The target was a NIPSNAP domain-containing protein from Sphingobium.

Target sequence: MSVYLQATLELDYETLPVFLNIVPDMKRIAESAGWEMIAGLVTKIGRANTVIHLWKLPDMNAFDTGIQAMAAAPEAGRIYQELCKSGAKETLIFADAAPYSPSR

Starting nanobody, numbered sequentially along the chain: QVQLQESGGGLVQSGGSLRLSCAASRNDSLIAKWGWYRQAPGNQRELVASITLGGRTNYVDSVKGRFTISRDIAENTVYLQMNSLNPEDTAVYYCKGEAYRLFLRQAYWGKGTQVTVSS

Structure prediction before any mutation:
């Protein structure tokens, strides 16, 4: 049964462009673990410099696989350093599809 | 700051059982990977067992079949069921929690609980 993952990153003016530059590579890695990006969003109005990614995962094992693959990527080292220095905040939410959701 | 609190240690006879628990102080800091480590006097701290958010487990060979790691996601708690204990299992047992993040990883350690197995 599929599970949905919402990742919210609260970044700053300096780290947002760096993160967005890396995301295509990290997305490709996550997809190799079976993750499917449903939406990738950047704030237009509201809390500035905020990224929201909604993923569909086949199961929680895919989360573990994806985390390990992303952590092993050379790109991860660069972004980890920038995020640590900036005081970025990362929030993850796991959810089931609601009965009225277009997909499950 | 997340604090980890172990419980369930003590003195037990060889062949006996103990169940260790470790709870995180904050429920809003989901731990993505839990581990139990142990350290006997004069030895390095060694991994005993680990469990991921997805439920994948890993055990050091010396405890396979005797120890079982489990967790309660809602209570942000990890357990170690230790069966068929022998004196070589005597050590201070530590829990480790790795915070739930894609890009920023953070680890927390408990203060340890003594397990003593008498012959």
């Amino acid at each position: 049964m599929s599970v949905y993952l919402q990742a919210t990153l609260e970044l700053d003016y300096e780290t947002l462009p760096v993160f967005l530059n890396i995301v295509p590579d990290m997305k490709r890695i996550a997809e190799s673990a079976g993750w499917e990006m449903i939406a990738g969003l950047v704030t237009k109005i509201g809390r500035a410099n905020t990224v929201i990614h909604l993923w569909k995962l086949p199961d929680m094992n895919a989360f573990d696989t994806g985390i390990q693959a992303m952590a092993a990527a050379p790109e991860a080292g660069r972004i980890y350093q920038e995020l640590c220095k900036s005081g970025a905040k990362e929030t993850l939410i796991f959810a089931d599809a609601a009965p009225y959701s277009p997909s499950r | 700051q997340v604090q980890l609190q172990e419980s369930g240690g003590g003195l037990v006879q060889s062949g006996g059982s103990l169940r260790l628990s470790c709870a995180a102080s904050r429920n809003d800091s989901l731990i993505a990977k839990w581990g139990w480590y142990r350290q006997a006097p004069g030895n390095q701290r060694e991994l005993v067992a680990s469990i991921t958010l997805g439920g994948r487990t890993n055990y050091v060979d010396s405890v396979k079949g005797r120890f079982t790691i489990s967790r309660d996601i809602a209570e942000n708690t990890v357990y170690l069921q230790m069966n068929s204990l022998n004196p070589e299992d005597t050590a201070v047992y530590y829990c480790k929690g790795e915070a739930y993040r894609l890009f920023l990883r953070q680890a927390y350690w408990g203060k340890g609980t003594q397990v003593t197995v008498s012959s």

Every structure and binding outcome here was predicted by computer, and none was measured in an experiment.

## Round 1: G54S, Y100G, F103G

G54S added a small polar side chain to the nanobody's CDR2, while Y100G and F103G stripped two aromatic rings from CDR3. The starting design, the first incumbent, had no reliable placement on the target, so the old residues had no known partners.

With these mutations included, the binder was predicted to underperform the incumbent. It remained unplaced. Losing the rings may have removed useful nonpolar surface.

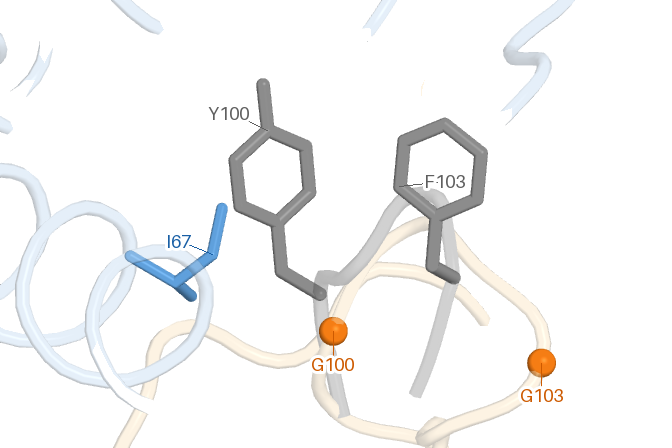
F103G and Y100G near target Ile67, with the old binder laid onto the new pose, old side chains in gray, new ones in orange and target residues in blue. Throughout, dashed lines are the polar contacts of just the one model drawn; a bond that most other predictions lack is treated as absent in the text.

## Round 2: G54W, R56K, L102G

In CDR2, G54W introduced a bulky ring and R56K exchanged one positive side chain for another. L102G removed a nonpolar side chain from CDR3.

The computed binding call was a loss. No dependable complex emerged, so contacts could not explain the result.

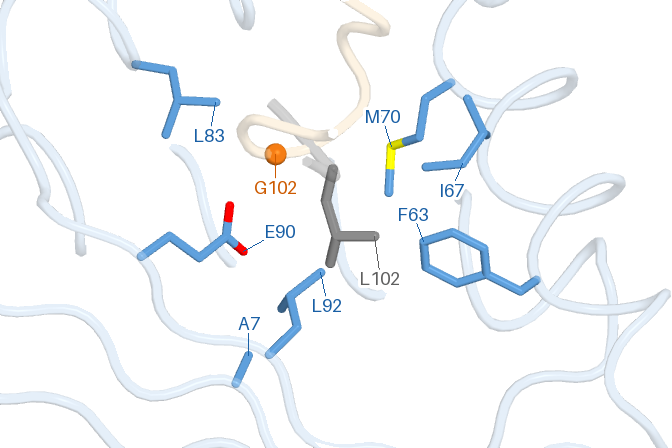
L102G, with target residues including Ile67, Met70 and Leu92.

## Round 3: G54W, G55N, F103H

G54W and G55N replaced both CDR2 glycines, and F103H put a smaller, more polar ring in CDR3.

Where these mutations were made, predicted affinity slipped. The binder's position stayed uncertain. Glycine permits backbone turns that other residues resist, so replacing a pair might have strained the loop.

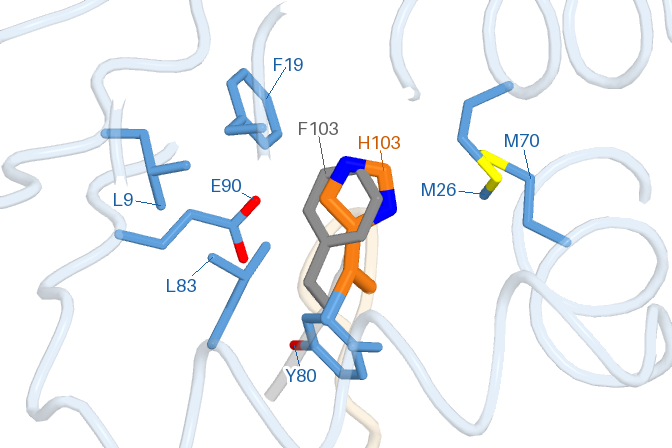
F103H, with target residues including Phe19, Met26 and Met70.

## Round 4: L53I, G55P, R56P

All three mutations fell in CDR2. L53I moved a side-chain branch closer to the backbone, while G55P and R56P installed consecutive prolines.

Carrying this set, the binder was expected to fall behind the incumbent. It found no convincing pose. Adjacent prolines sharply restrict a loop's shape, a possible but unconfirmed cause.

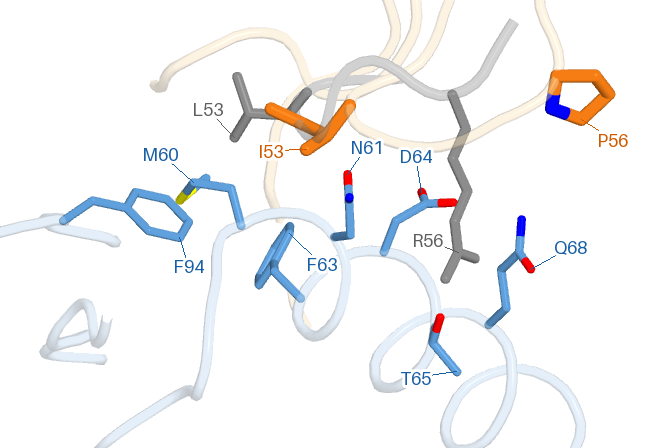
L53I and R56P, with target residues including Met60, Asn61 and Phe63.

## Round 5: G54P, R101K, L104F

G54P stiffened CDR2. In CDR3, R101K kept a positive charge and L104F exchanged leucine for an aromatic ring.

The modelled verdict on binding was a loss. Without a trustworthy structure, the cost could not be assigned to any one mutation.

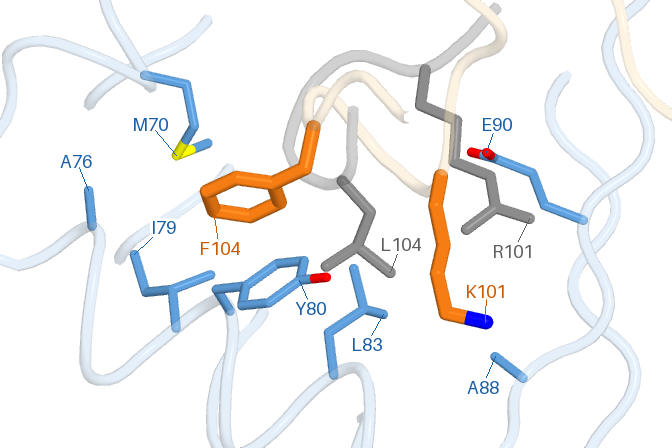
L104F and R101K, with the old binder laid onto the new pose and target residues including Tyr80, Ala88 and Glu90.

## Round 6: L53F

L53F alone enlarged a nonpolar side chain in CDR2. Like the rest of the incumbent, Leu53 had no established contacts.

With this swap, predicted affinity was roughly preserved. The pose remained unresolved and the starting design stayed the incumbent. Extra bulk here apparently made little difference.

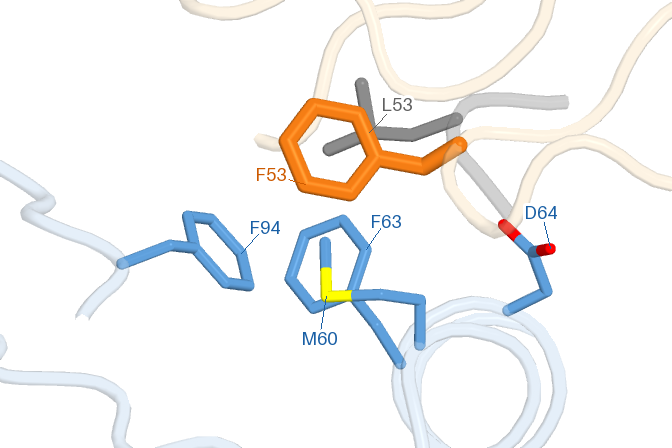
L53F, with target Met60, Phe63, Asp64 and Phe94.

## Round 7: G55I, Y100D, L102F

G55I put a branched side chain in CDR2. In CDR3, Y100D traded a ring for a negative charge and L102F added a ring two positions along.

As long as all three were included, the binder was predicted to trail the incumbent. Again there was no credible interface, and a helpful mutation could have been masked by its companions.

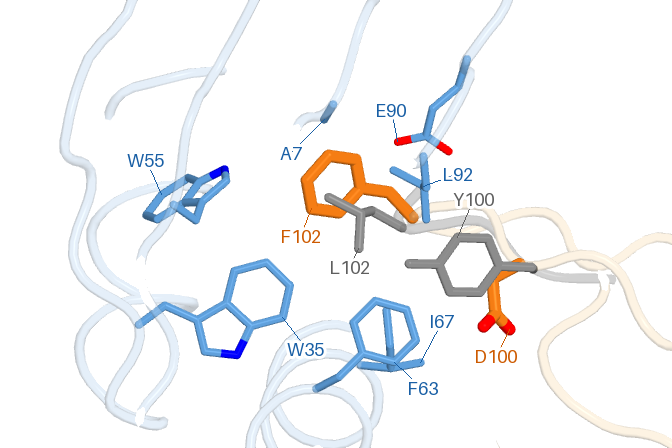
L102F and Y100D, with target residues including Trp35, Phe63 and Glu90.

## Round 8: L53K, G54R, F103V

L53K and G54R placed neighboring positive charges in CDR2, while F103V shrank a nonpolar side chain in CDR3.

The predicted binding call went against the variant. Its placement was too uncertain to show whether the added charge or the lost ring mattered more.

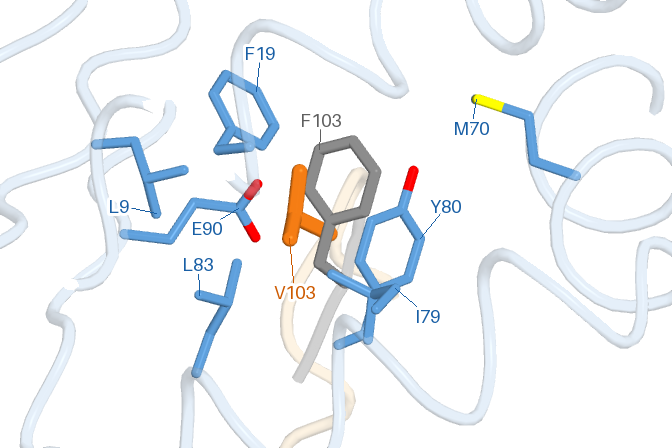
F103V, with target residues including Phe19, Met70 and Tyr80.

## Round 9: L53A, F103N, L104V

L53A in CDR2, with F103N and L104V in CDR3, made three nonpolar side chains smaller and turned one of them polar.

Where this trio was introduced, computed affinity dropped. No reliable pose appeared. Having less greasy surface to bury was a plausible reason, though only an inference from chemistry.

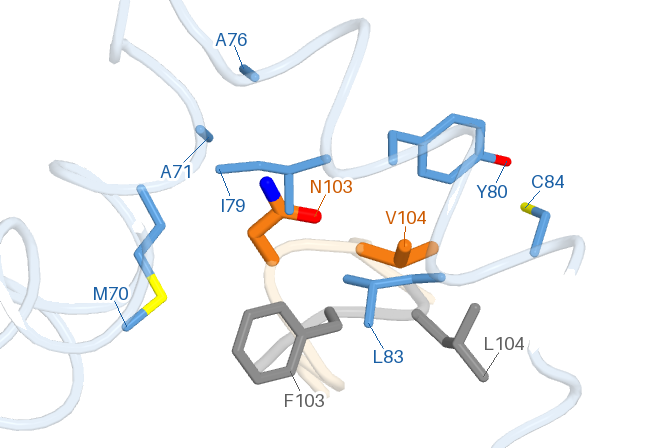
F103N and L104V, with target residues including Met70, Ala71 and Tyr80.

## Round 10: R105I

R105I replaced a long, positively charged CDR3 side chain with a compact nonpolar one. Arg105 had no assignable partners in the unplaced starting design.

With this mutation, the binder was predicted to outbind the incumbent by a wide margin, and it became the new incumbent. A well-defined complex appeared, with Ile105 resting against the target's helical residues Ile67 and Ala71. That nonpolar patch probably suited isoleucine because it could be covered without pulling a charge out of water. Since nothing else was mutated, the gain belonged to R105I.

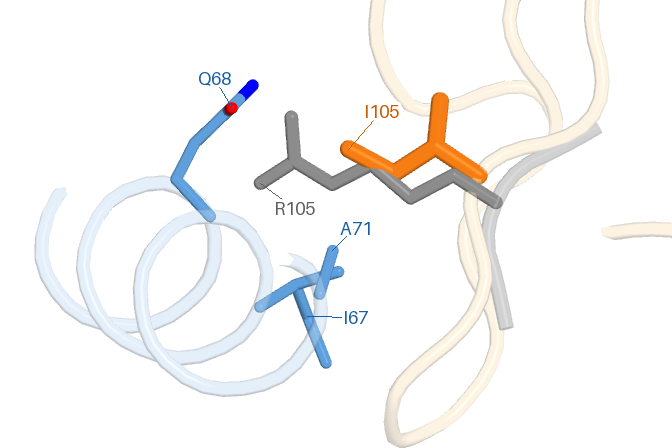
R105I, with the old binder laid onto the new pose and target Ile67, Gln68 and Ala71.

## Round 11: Y100N

Y100N exchanged a CDR3 ring for a short amide. Tyr100 had lain against target Phe63, Asp64 and Ile67, and had hydrogen-bonded to Asp64 and Gln68.

The computed call for Y100N was a heavy loss. The binder no longer had a dependable pose. Asparagine can form hydrogen bonds, but it likely lacked the reach and broad face needed to cover the target's Phe63 and Ile67.

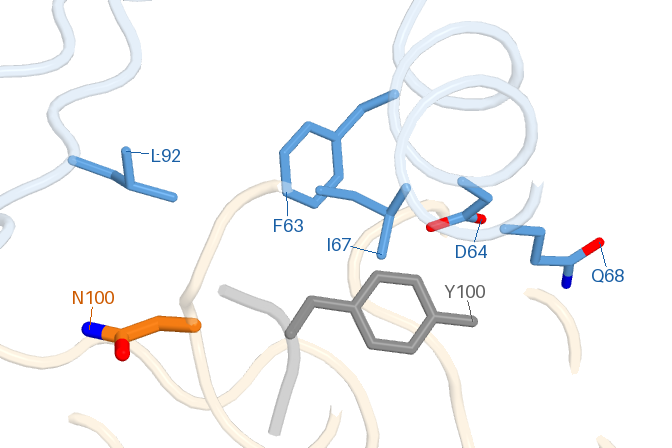
Y100N, with target residues including Phe63, Asp64, Ile67 and Gln68.

## Round 12: K33L, L102F, A107P

K33L in CDR1 and A107P in CDR3 altered residues with no consistent target contact. L102F enlarged a leucine that had touched target Trp35, Met70, Tyr80, Glu90 and Leu92, with a backbone hydrogen bond to Glu90.

Where these mutations were made, predicted affinity climbed, and all three passed into the new incumbent. The pose shifted. Phe102 kept the backbone bond and met target Leu9, Tyr80, Leu83, Cys84, Ala88, Lys89 and Glu90. The binder's Leu53 picked up target Phe63 and Phe94, while Tyr100 gained Leu92 but lost its contact with Asp64 and both earlier hydrogen bonds.

The new ring may have filled a largely nonpolar site better than leucine. However, Leu33 and Pro107, though still without lasting contacts, could have shaped the loops. L102F had also been part of round 7's losing set, so its own contribution remained unproven.

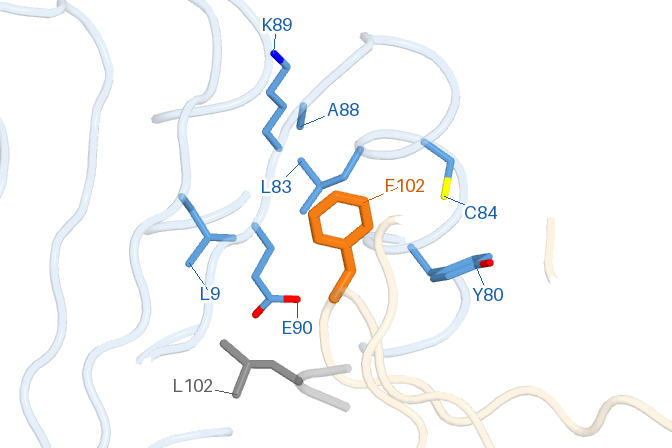
L102F, with the old binder laid onto the new pose and target residues including Tyr80, Leu83, Cys84 and Glu90.

## Round 13: L30Y, F102R, F103I

L30Y altered a CDR1 leucine that touched target Phe63 and Phe94. F102R put a charge in place of the ring beside target Tyr80 and Leu83. F103I removed the ring contacting target Phe19, Ile22, Met26, Met70 and Ala76, at a position that also made a backbone-to-backbone hydrogen bond with Ala71.

With this set included, the binder was expected to fall far short of the incumbent. Its placement became unreliable. Losing both rings from nonpolar surroundings was a likely cause, although L30Y could have contributed.

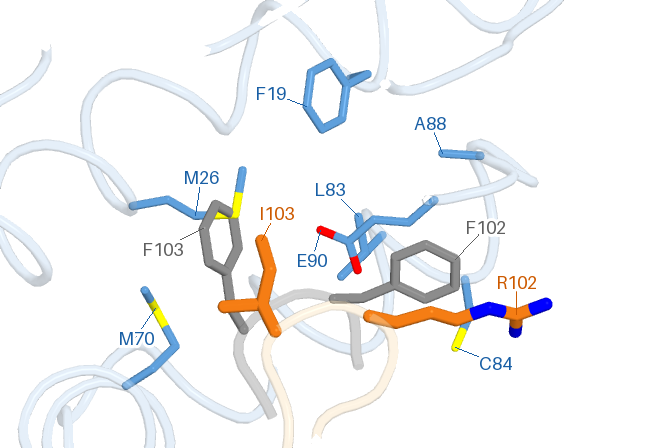
F102R and F103I, with target residues including Phe19, Met26, Met70 and Leu83.

## Round 14: D28Y, R56Y, Y100R

D28Y changed a CDR1 residue with no regular partner, and R56Y replaced a CDR2 arginine that touched target Asn61. Y100R swapped out the ring lying on target Phe63, Ile67 and Leu92.

The predicted binding call was a large loss, and the defined pose disappeared. Arginine was probably a poor match for Tyr100's nonpolar partners, consistent with the cost of removing that ring in round 11.

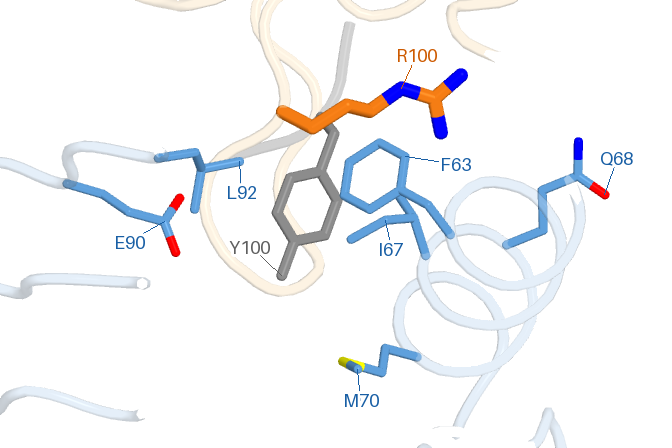
Y100R, with target residues including Phe63, Ile67 and Leu92.

## Round 15: D28G, G54T, Y100R

Y100R again replaced the ring on target Phe63, Ile67 and Leu92, this time alongside D28G and G54T. The binder's Asp28 had no stable contact, and Gly54 only grazed target Met60.

With these substitutions, modelled affinity fell steeply, and no convincing complex remained. A similar result with different companions pointed toward Y100R, without isolating it.

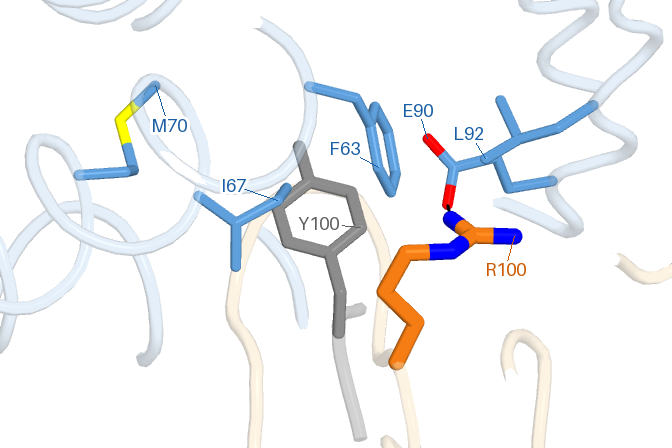
Y100R, with target Phe63, Ile67, Met70, Glu90 and Leu92.

## Round 16: G54S, R56N, L104D

G54S and R56N changed the CDR2 residues that brushed target Met60 and touched Asn61, respectively. L104D put an acid in place of a CDR3 leucine nestled against target Ala71, Ala76, Gly77 and Tyr80.

As long as these were included, the binder was predicted to lag far behind the incumbent. It could no longer be placed reliably. Burying a charge on that uncharged patch was the most obvious liability, though the CDR2 mutations may have shared the blame.

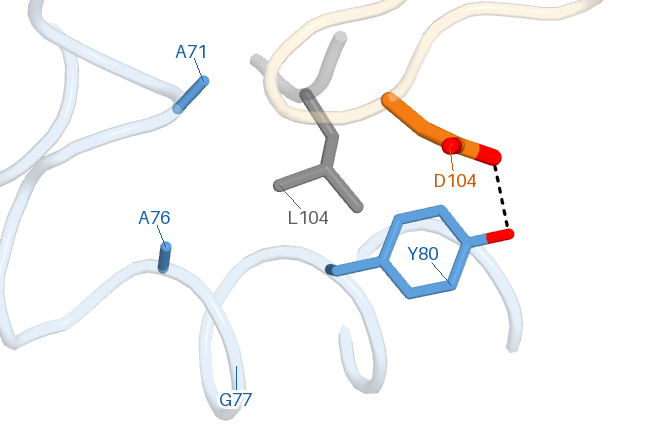
L104D, with target Ala71, Ala76, Gly77 and Tyr80.

## Round 17: R101N, F103Y, I105A

Within CDR3, R101N shortened a residue that hydrogen-bonded to the backbone of target Ala88. F103Y added a hydroxyl to the ring among target Phe19, Ile22, Met26, Met70 and Ala76. I105A trimmed the side chain touching target Ile67, Gln68 and Ala71.

The computed verdict was a major loss, although a pose survived. Asn101 hydrogen-bonded to the backbones of target Ala88 and Glu90. Tyr103 touched Met26, Ile67 and Met70 but lost its other partners and the backbone bond to Ala71, while Ala105 made no lasting contact. Elsewhere, the binder's Phe102 gained target Phe19, but Leu30 lost Phe63, Tyr100 lost Leu92 and Leu104 lost Gly77. The extra bond at position 101 apparently could not repay the poorer nonpolar packing.

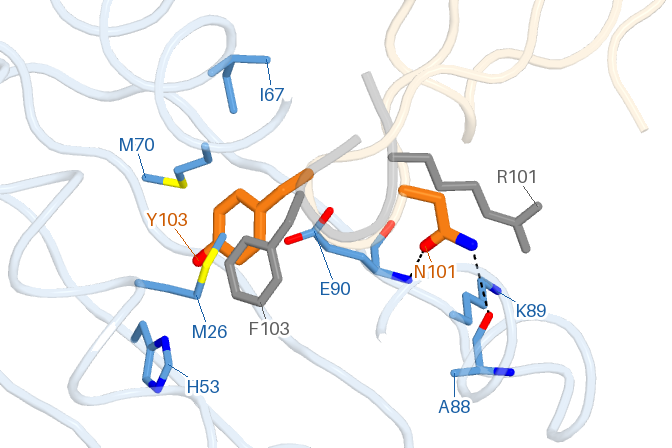
F103Y and R101N, with target residues including Met26, Met70, Ala88 and Glu90.

## Round 18: S29V, A99I, I105L

S29V in CDR1 and A99I in CDR3 added nonpolar bulk at positions without persistent target contacts. I105L reshaped the side chain resting on target Ile67, Gln68 and Ala71.

Where these mutations were made, predicted affinity rose, and the variant became the incumbent. Leu105 touched only Ile67, and Val29 and Ile99 still had no regular partners. The binder's Tyr100 gained a hydrogen bond to target Glu90, and Phe103 reached target Ala30 and Trp35. Meanwhile, the binder's Leu30 left Phe63 and Phe94, and Arg56 left Asn61. The mutated residues' own contacts did not explain the gain, which may have come from reseating CDR3.

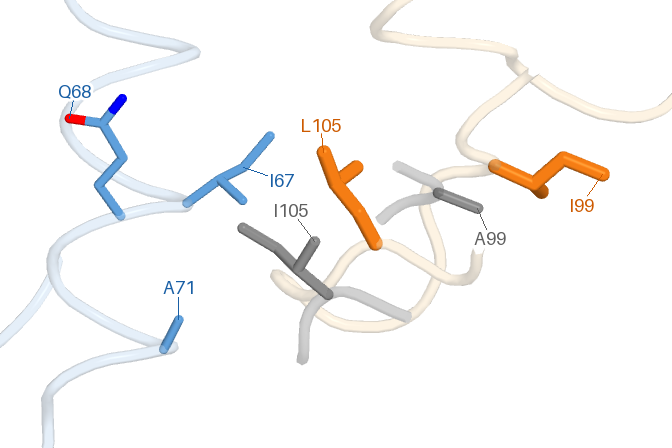
I105L and A99I, with target Ile67, Gln68 and Ala71.

## The best design and what the target favored

The round 18 design was the best overall, carrying S29V, K33L, A99I, L102F, R105L and A107P. It was predicted to bind far better than the start, through a confidently modelled interface.

Final sequence: QVQLQESGGGLVQSGGSLRLSCAASRNDVLIALWGWYRQAPGNQRELVASITLGGRTNYVDSVKGRFTISRDIAENTVYLQMNSLNPEDTAVYYCKGEIYRFFLLQPYWGKGTQVTVSS

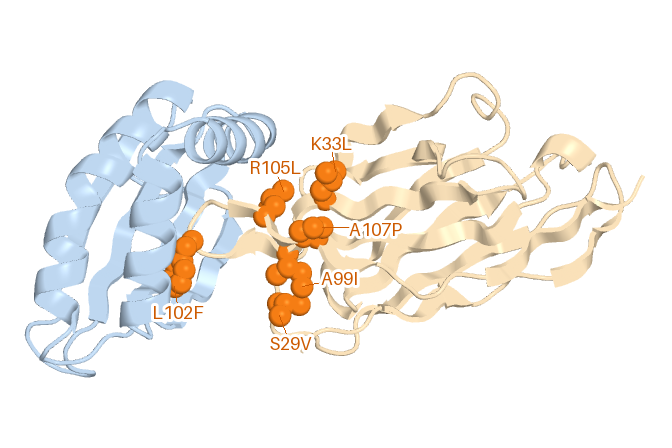
The whole final complex, with the target in pale blue, the binder in pale orange and side chains that differ from the start as orange spheres.

The predictions favored a run of aromatic and aliphatic CDR3 side chains covering a mostly nonpolar surface formed by the target's helices and strands. The binder's Tyr100 lay across target Phe63, Ile67 and Leu92. Phe102 met Tyr80, Leu83, Cys84 and Ala88, and Phe103 met Ala30, Trp35 and Met70. Leu104 covered Met70, Ala71 and Tyr80, and Leu105 rested on Ile67. Target Glu90 supplied a polar anchor, hydrogen-bonding with Tyr100 and the backbone of Phe102.

The other loops played supporting roles. The binder's Leu53 touched target Met60, Phe63 and Phe94, Thr52 touched Asp64, and Leu30 touched Leu92.

The clearest preferences, each backed by a single mutation, were for tyrosine over asparagine at binder position 100 and isoleucine over arginine at 105, where leucine also served. Combined mutations gave weaker support to phenylalanine at 102 and 103, leucine at 104 and glycine at 54 and 55. Overall, the predictions favored keeping these nonpolar contacts intact, and avoiding charged, small or more polar replacements at 100 and from 102 through 105.